Researcher: The target is a fungal DUF1748-domain-containing protein, with this sequence: MEFALLAISLLRPYGMLGRIVHYAVDAVLVSATLAGIRRSTGISFNTEEIKSEDMRKYTQKYLDLGEFIVDQSVAFMGTSNYFKRSRD

The starting nanobody, numbered sequentially along its chain, is: QVQLQESGGGLVQAGGSLRLSCTASGRTSILGVEGWFRQAPGKDREFVAAISYYGFRTDNAGSVKGRFTISRDNAKNTVYLQMNSLKPEDTAVYYCAADHFFGSRSGYDYDYWGQGTQVTVSS

Here is the predicted structure of the unmutated complex.
């Protein structure tokens, strides 16, 4: 009983840290997915409808994170023998 | 699919300034980078500067760092190259170019090119 309560107490802070990291990873993946959708379909979030200049810039910076992730992923894949340029 | 139009070239005295403009049209949403290259007579085309889709990341060639600034007006879909402290060796045809991914600086990797605008710097 006492060891189980101690183990639960010790795991609580790590669980909260894990959830924060998980949400951060999810946010990055969402941004990268939006970048991929934009580049493949031309459909993107219309940041020009955001009236606040500050909010517009912050939104664009978040979306630029996804663009950066895609750019770095392509650069890395280009250095690997396991990936090739498709013929289309 | 994407058309690029340069403007703003001309003759300027050494030490002077010019601002080049590049307006993109067509399916511009597929682009990840826009930038500038230049080619002097008898030389290979060389990279000058590039800017990311949203305008927050930029890159400049070492030879123009501190003198040239690339910027973007999102509302006008236009990329600018502000060229300050011009030198006679900056004389070249300047090309606007665009591509799908930011970070490539290889000479002819970019998929879309403008016709070029002449910049002449006299001493």
């Amino acid at each position: 009983m006492e060891f189980a309560l101690l183990a639960i107490s010790l795991l609580r802070p790590y669980g909260m840290l894990g959830r924060i990291v998980h949400y951060a990873v999810d946010a990055v993946l969402v941004s990268a997915t939006l970048a991929g959708i934009r580049r493949s379909t031309g459909i993107s979030f219309n940041t020009e409808e955001i009236k606040s200049e500050d909010m517009r810039k912050y939104t664009q910076k978040y979306l630029d994170l996804g663009e950066f992730i895609v750019d770095q992923s392509v650069a890395f894949m280009g250095t690997s023998n396991y990936f090739k340029r498709s013929r289309d | 699919q994407v058309q690029l139009q340069e403007s703003g070239g001309g003759l300027v005295q050494a030490g002077g300034s010019l601002r080049l403009s590049c307006t993109a049209s067509g399916r511009t949403s597929i682009l990840g980078v826009e930038g500038w290259f230049r080619q002097a007579p008898g030389k290979d085309r060389e990279f000058v500067a590039a800017i990311s889709y949203y305008g927050f990341r930029t890159d400049n060639a070492g030879s123009v760092k501190g003198r040239f600034t690339i910027s973007r007006d999102n509302a006008k879909n236009t990329v600018y190259l502000q060229m300050n402290s011009l030198k006679p060796e900056d004389t070249a045809v300047y090309y606007c170019a665009a591509d799908h991914f930011f970070g490539s600086r290889s000479g002819y990797d970019y998929d879309y090119w403008g016709q070029g605008t002449q910049v002449t710097v006299s001493s």

Modeller: The structures and binding effects are all computed rather than measured, so they may be mistaken.

Researcher: The first step changes the nanobody's I to T at position 30, in CDR1, and D to Y at position 111, in CDR3. What happens?

Modeller: Predicted binding is stronger, and this becomes the working design. I30 only grazes the target's R38 and R39, whereas T30 rests against R39. D111 has no lasting contact, while Y111 lies against the target's R87, a reasonable partner for an aromatic ring. The binder's S29 also gains a hydrogen bond to the backbone of target G42. Either swap, or both, could be responsible.

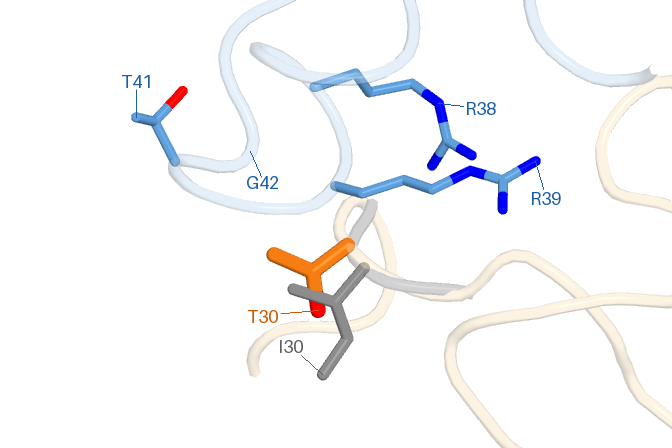
I to T at position 30 beside R38, R39, T41 and G42, with the old side chain gray, the new one orange and target residues blue. The close-ups each come from a single predicted structure, whose polar contacts are dashed; only those that persist from model to model count as bonds in the text.

Researcher: What about Y to H at position 54, in CDR2, with F to R at position 101, in CDR3?

Modeller: The pair makes predicted binding much weaker. In the working design, Y54 lies across the target's helical Q60, L63, D64 and E67, and F101 touches its R39, V70 and V74. The variant has no reliable placement, so its contacts are unknown. Histidine offers less surface, and arginine puts a charge where two valines were the partners, so either could hurt.

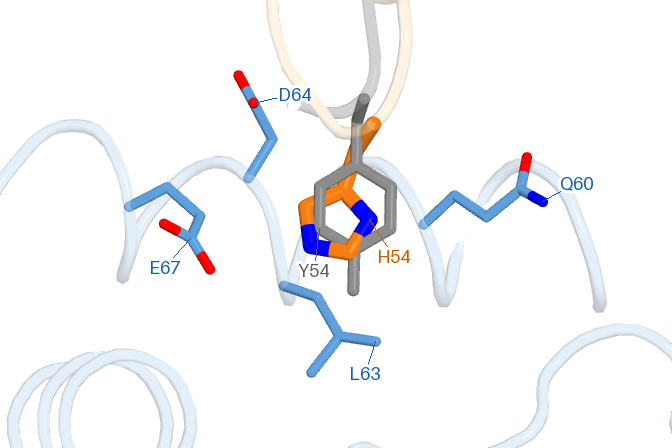
Y to H at position 54, with target residues Q60, L63, D64 and E67.

Researcher: And T to A at position 30, alone?

Modeller: Predicted binding weakens, so T30 stays. Alanine only brushes the target's R38 and R39, and the binder's F101 loses its own contact with R39. Threonine's extra bulk seems to help the loops close around that arginine.

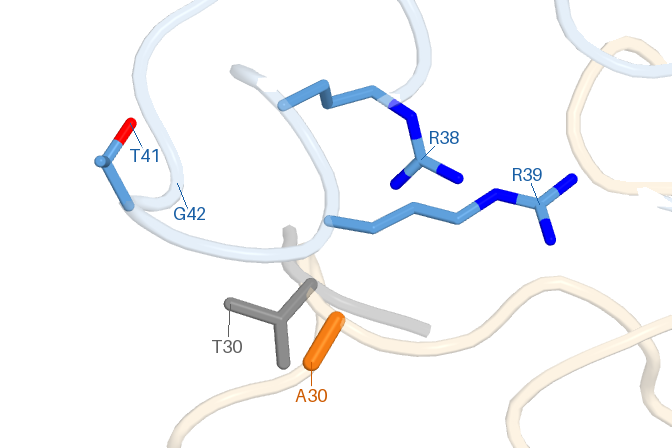
T to A at position 30, near the target's R38, R39, T41 and G42.

Researcher: Suppose we take Y to D at position 54 and Y to E at position 108, in CDR3.

Modeller: That gives much weaker predicted binding, with no dependable pose. Aspartate would replace a broad ring with a negative charge beside the target's acidic D64 and E67. Y108 hydrogen-bonds to the target's R87 through its backbone, which glutamate could in principle also do. Position 54 is the more obvious suspect, but this step cannot separate them.

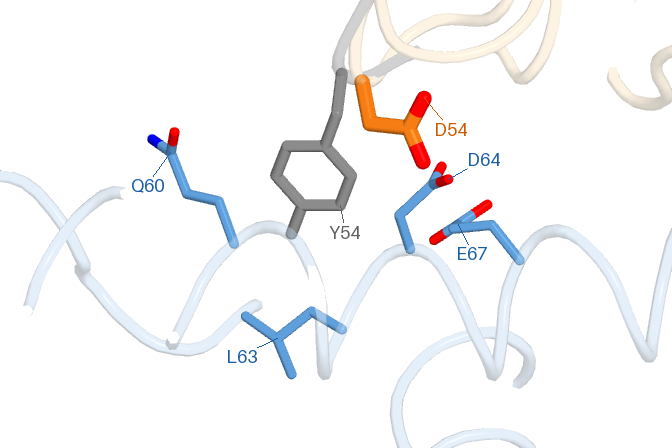
Y to D at position 54, overlaid on the earlier pose, with the target's Q60, L63, D64 and E67.

Researcher: How does T to S at position 30 fare with F to G at position 56, in CDR2?

Modeller: Predicted binding is far weaker, and the model cannot place the variant with confidence. F56 covers the target's Q60, K61 and D64, and glycine has no side chain to do that. Serine also lacks the methyl group of T30, which may matter against the target's R39. Both swaps remove potential contact surface.

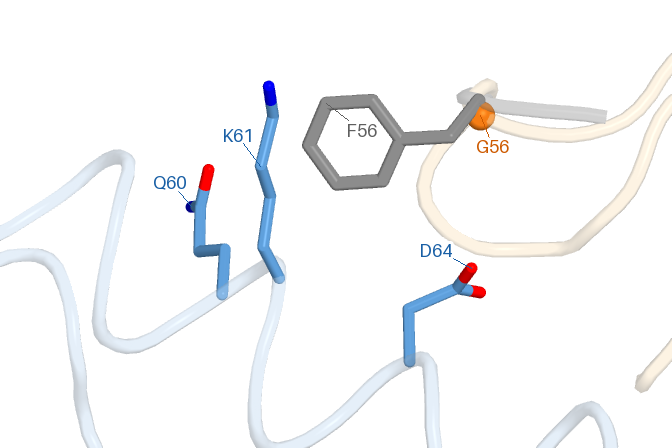
F to G at position 56, overlaid on the earlier pose, with the target's Q60, K61 and D64.

Researcher: Next is S to G at position 29, in CDR1, with Y to W at position 53, in CDR2.

Modeller: Together they strengthen predicted binding, and both enter the working design. G29 keeps the backbone hydrogen bond to the target's R38, though it gives up serine's hydrogen bond and packing with G42. W53 leans on R38 just as Y53 does. The larger ring may suit arginine's flat, charged end better, or glycine may let the loop relax. The contacts alone do not explain the gain.

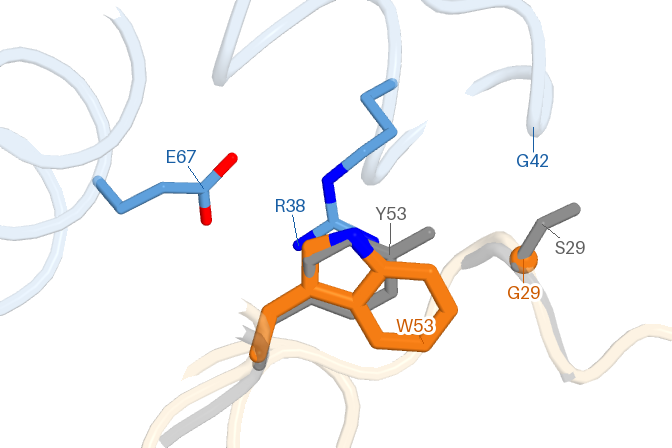
S to G at position 29 and Y to W at position 53, with the target's R38, G42 and E67.

Researcher: What comes of T to R at position 30 plus Y to T at position 54?

Modeller: Much weaker binding is predicted, and no convincing pose emerges. Arginine would bring a long, positive side chain to where T30 meets the target's positive R39. Threonine at 54 is probably too short to span the helix from Q60 to E67. Either is a plausible cause.

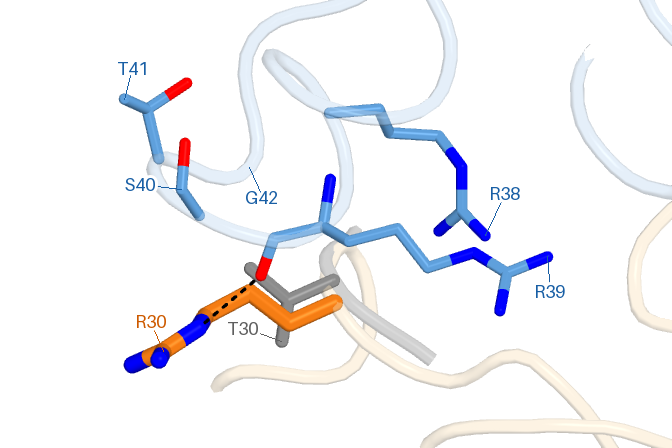
T to R at position 30, beside the target's R38, R39, S40, T41 and G42.

Researcher: And W to E at position 53 by itself?

Modeller: Predicted binding becomes much weaker, with the variant's position left uncertain. Glutamate might look like a natural partner for the target's R38, but it removes the ring that rests on that residue, and the target's acidic E67 is nearby. With both tyrosine and tryptophan accepted, I infer that this spot needs a broad face more than an opposite charge.

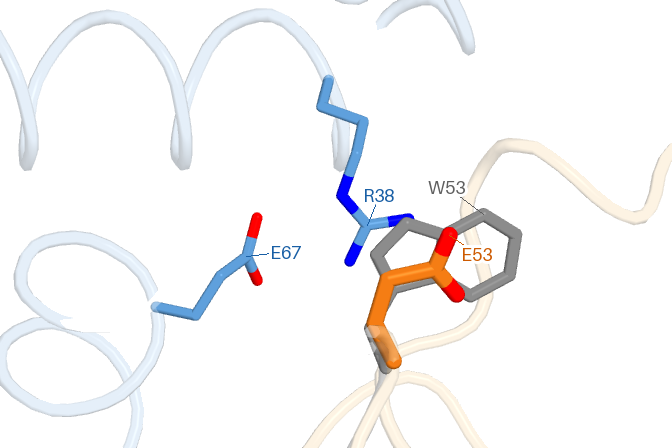
W to E at position 53, with the target's R38 and E67.

Researcher: What does F to V at position 56 do?

Modeller: It leaves predicted binding weaker, so F56 is retained. Valine still touches the target's Q60, K61 and D64, and the binder's R57 even adds packing against D64. The partners therefore do not explain the loss. Presumably a small branched side chain covers them less fully than a ring does.

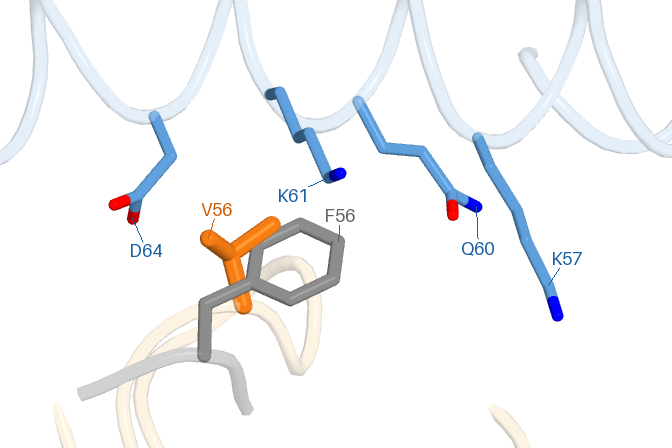
F to V at position 56, facing the target's K57, Q60, K61 and D64.

Researcher: Consider G to S at position 29 together with F to G at position 56.

Modeller: Here predicted binding is much weaker, and there is no trustworthy pose. Serine at 29 makes the backbone bond to the target's R38 in earlier designs, so it is the less likely cause. Glycine at 56 appears in two variants that lose their pose. Although it is not tested alone, that fits the valine result and a need for bulk over the target's Q60, K61 and D64.

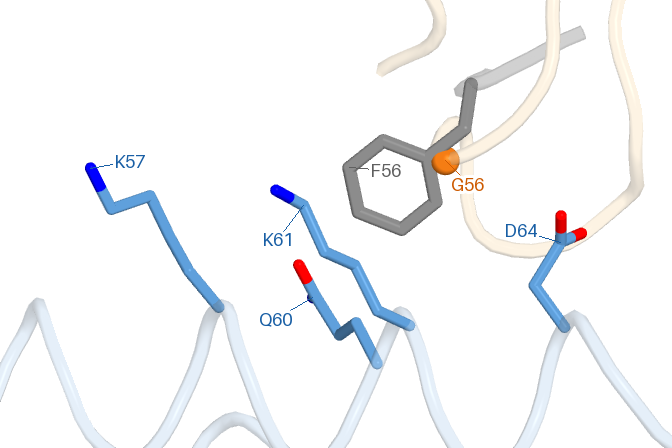
F to G at position 56, shown with the target's K57, Q60, K61 and D64.

Researcher: What if Y to H at position 54 is the only swap?

Modeller: On its own it makes predicted binding far weaker, again without a settled pose. It could thus account for the earlier loss when paired with R101, whose effect remains unknown. Histidine is aromatic, but its smaller, more polar ring apparently cannot replace tyrosine over the target's Q60, L63, D64 and E67.

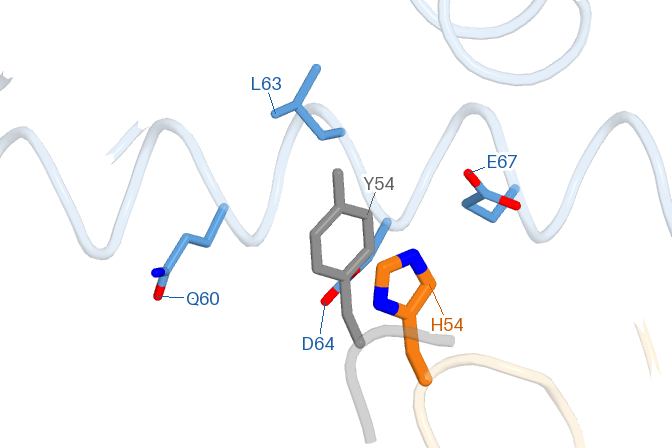
Y to H at position 54, against the target's Q60, L63, D64 and E67.

Researcher: And Y to I at position 54?

Modeller: The prediction is again much weaker binding, with no reliable placement. Isoleucine could suit the target's L63, but it has neither a flat face nor a polar tip for the surrounding Q60, D64 and E67. Taken with histidine, this suggests that neither a ring nor hydrophobicity is enough, and that tyrosine's size and shape matter.

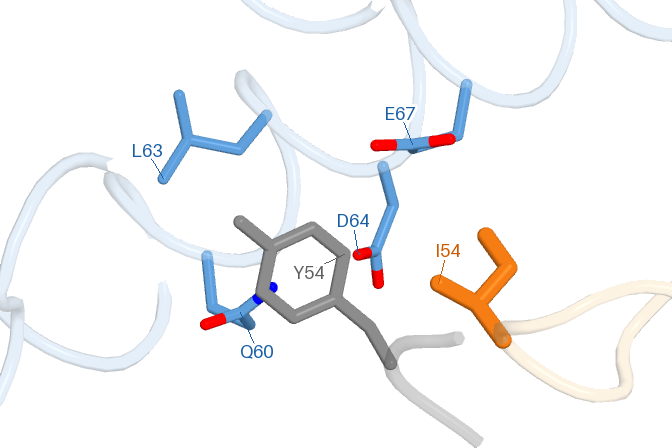
Y to I at position 54, with the target's Q60, L63, D64 and E67.

Researcher: Now combine L to P at position 31, in CDR1, with Y to I at position 54.

Modeller: Predicted binding is far weaker than for the working design, and the pose is unresolved. L31 hydrogen-bonds to the target's R38 through its backbone, which proline could disturb because it restricts the loop and lacks an amide hydrogen. But I54 already causes a large loss alone, so we learn little about proline.

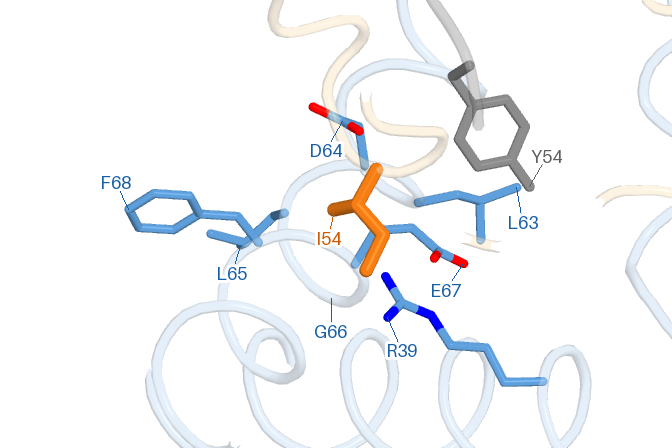
Y to I at position 54, overlaid on the earlier pose, with target residues including L63, D64, E67 and F68.

Researcher: How about R to H at position 57, in CDR2?

Modeller: Weaker binding is predicted, and R57 stays. Arginine forms salt bridges with the target's D64 and D71 while resting on F68. Histidine keeps the F68 contact and hydrogen-bonds to D64, but both salt bridges go. Being shorter and mostly uncharged, it seems unable to link two acids that sit two helical turns apart.

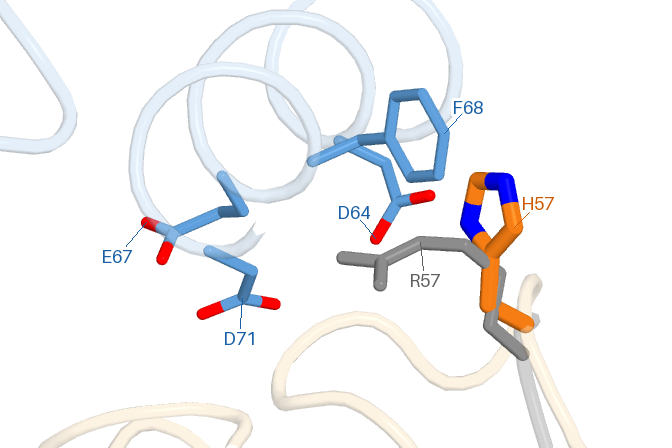
R to H at position 57, among the target's D64, E67, F68 and D71.

Researcher: What follows from L to R at position 31 with R to A at position 57?

Modeller: Predicted binding turns much weaker, and the model finds no convincing arrangement. Alanine cannot form salt bridges with the target's D64 and D71, and offers little to F68. Meanwhile R31 would add positive charge near the target's R38. The histidine result makes position 57 a likely contributor, though both swaps may matter.

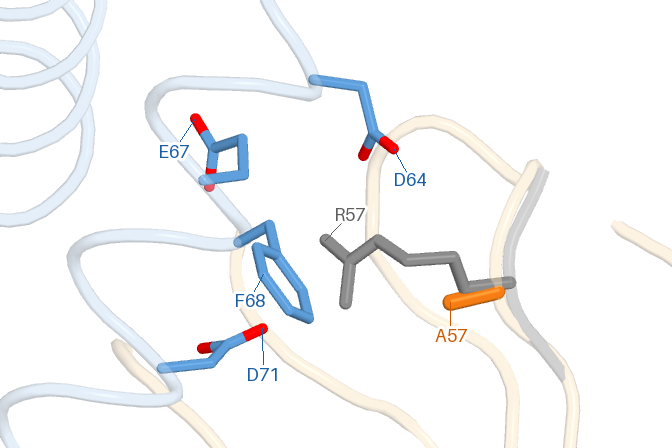
R to A at position 57, overlaid on the earlier pose, with the target's D64, E67, F68 and D71.

Researcher: And G to S at position 29 with R to Y at position 57?

Modeller: This pair also has much weaker predicted binding and an uncertain pose. Tyrosine might lie against the target's F68, but it brings no positive charge for D64 and D71. Since earlier designs accommodate S29, losing the arginine is the likelier explanation, although this step does not isolate it.

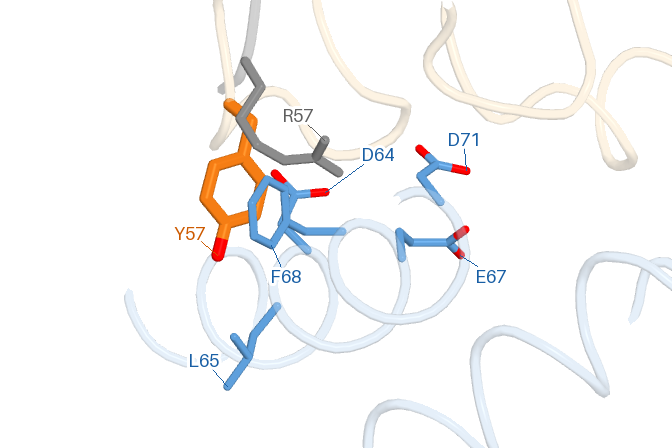
R to Y at position 57, with the target's D64, L65, E67, F68 and D71.

Researcher: Take G to A at position 32, in CDR1, and F to V at position 101.

Modeller: Predicted binding comes out stronger, and the working design takes both swaps. G32 hardly reaches the target's R38 and R39, while alanine's methyl group sits against R39. V101 keeps the contact with target V74 but loses phenylalanine's contacts with R39 and V70. The binder's R57 also ends up near R39, normally an unfavorable meeting of like charges. The two swaps may redistribute the packing around R39, but neither can take the credit alone.

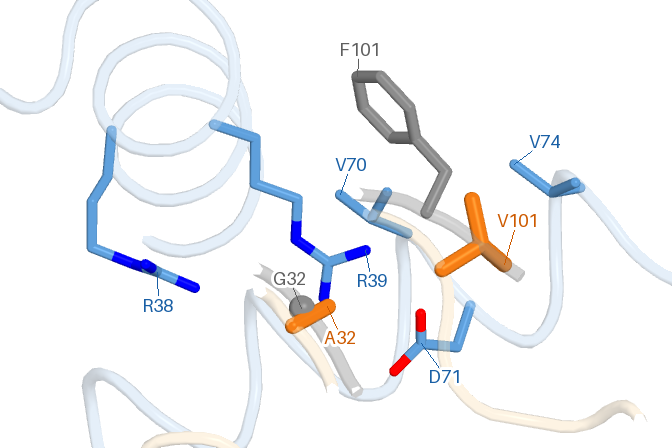
G to A at position 32 and F to V at position 101, with the target's R38, R39, V70, D71 and V74.

Researcher: What about L to T at position 31?

Modeller: It makes predicted binding stronger and is carried forward. The backbone hydrogen bond to the target's R38 persists, and the gains appear elsewhere. The binder's R27 now hydrogen-bonds to the backbone of target S40, and V101 adds contact with target D71. The smaller, polar side chain may let CDR1 seat differently, helping indirectly.

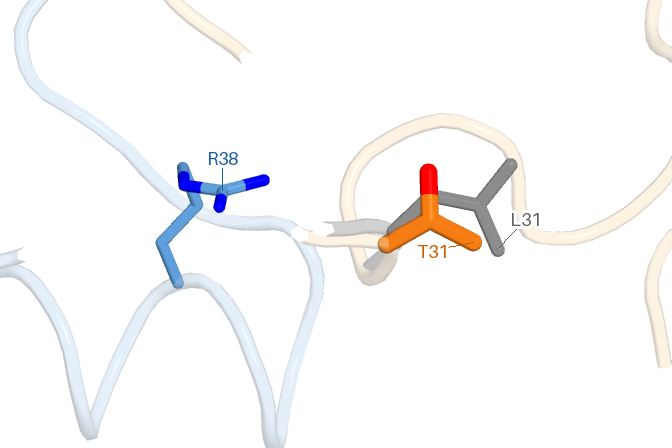
L to T at position 31, beside the target's R38.

Researcher: Which design is best overall?

Modeller: The one from that step, with much stronger predicted binding than the start and a confidently modelled interface. It carries G29, T30, T31, A32, W53, V101 and Y111, and its sequence is: QVQLQESGGGLVQAGGSLRLSCTASGRTGTTAVEGWFRQAPGKDREFVAAISWYGFRTDNAGSVKGRFTISRDNAKNTVYLQMNSLKPEDTAVYYCAADHVFGSRSGYDYYYWGQGTQVTVSS

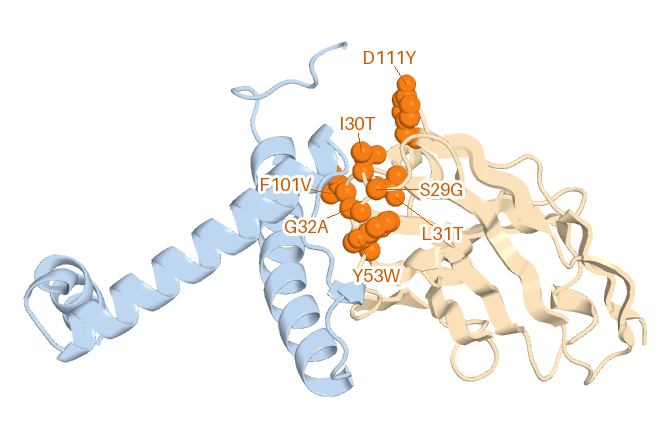
The whole final complex, with the target pale blue, the binder pale orange and side chains that differ from the start as orange spheres.

Researcher: So what does this target want from a binder?

Modeller: Along the target's helix from Q60 to V74, the predictions favor large CDR2 side chains: Y54 across Q60, L63, D64 and E67, F56 over Q60, K61 and D64, and R57 bridging D64 and D71 beside F68. In CDR3, the compact V101 is accommodated against D71 and V74, while the backbone of F102 bonds to D71.

Around the target's R38 and R39, they favor a broad aromatic ring at binder position 53 and small CDR1 residues. The binder's T30 and A32 rest on R39, the backbones of G29 and T31 bond to R38, and that of H100 bonds to R39.

They argue against shrinking the rings at 54 and 56, removing the positive charge at 57, trimming T30 to alanine, or trading the ring at 53 for an acid, even with an arginine facing it.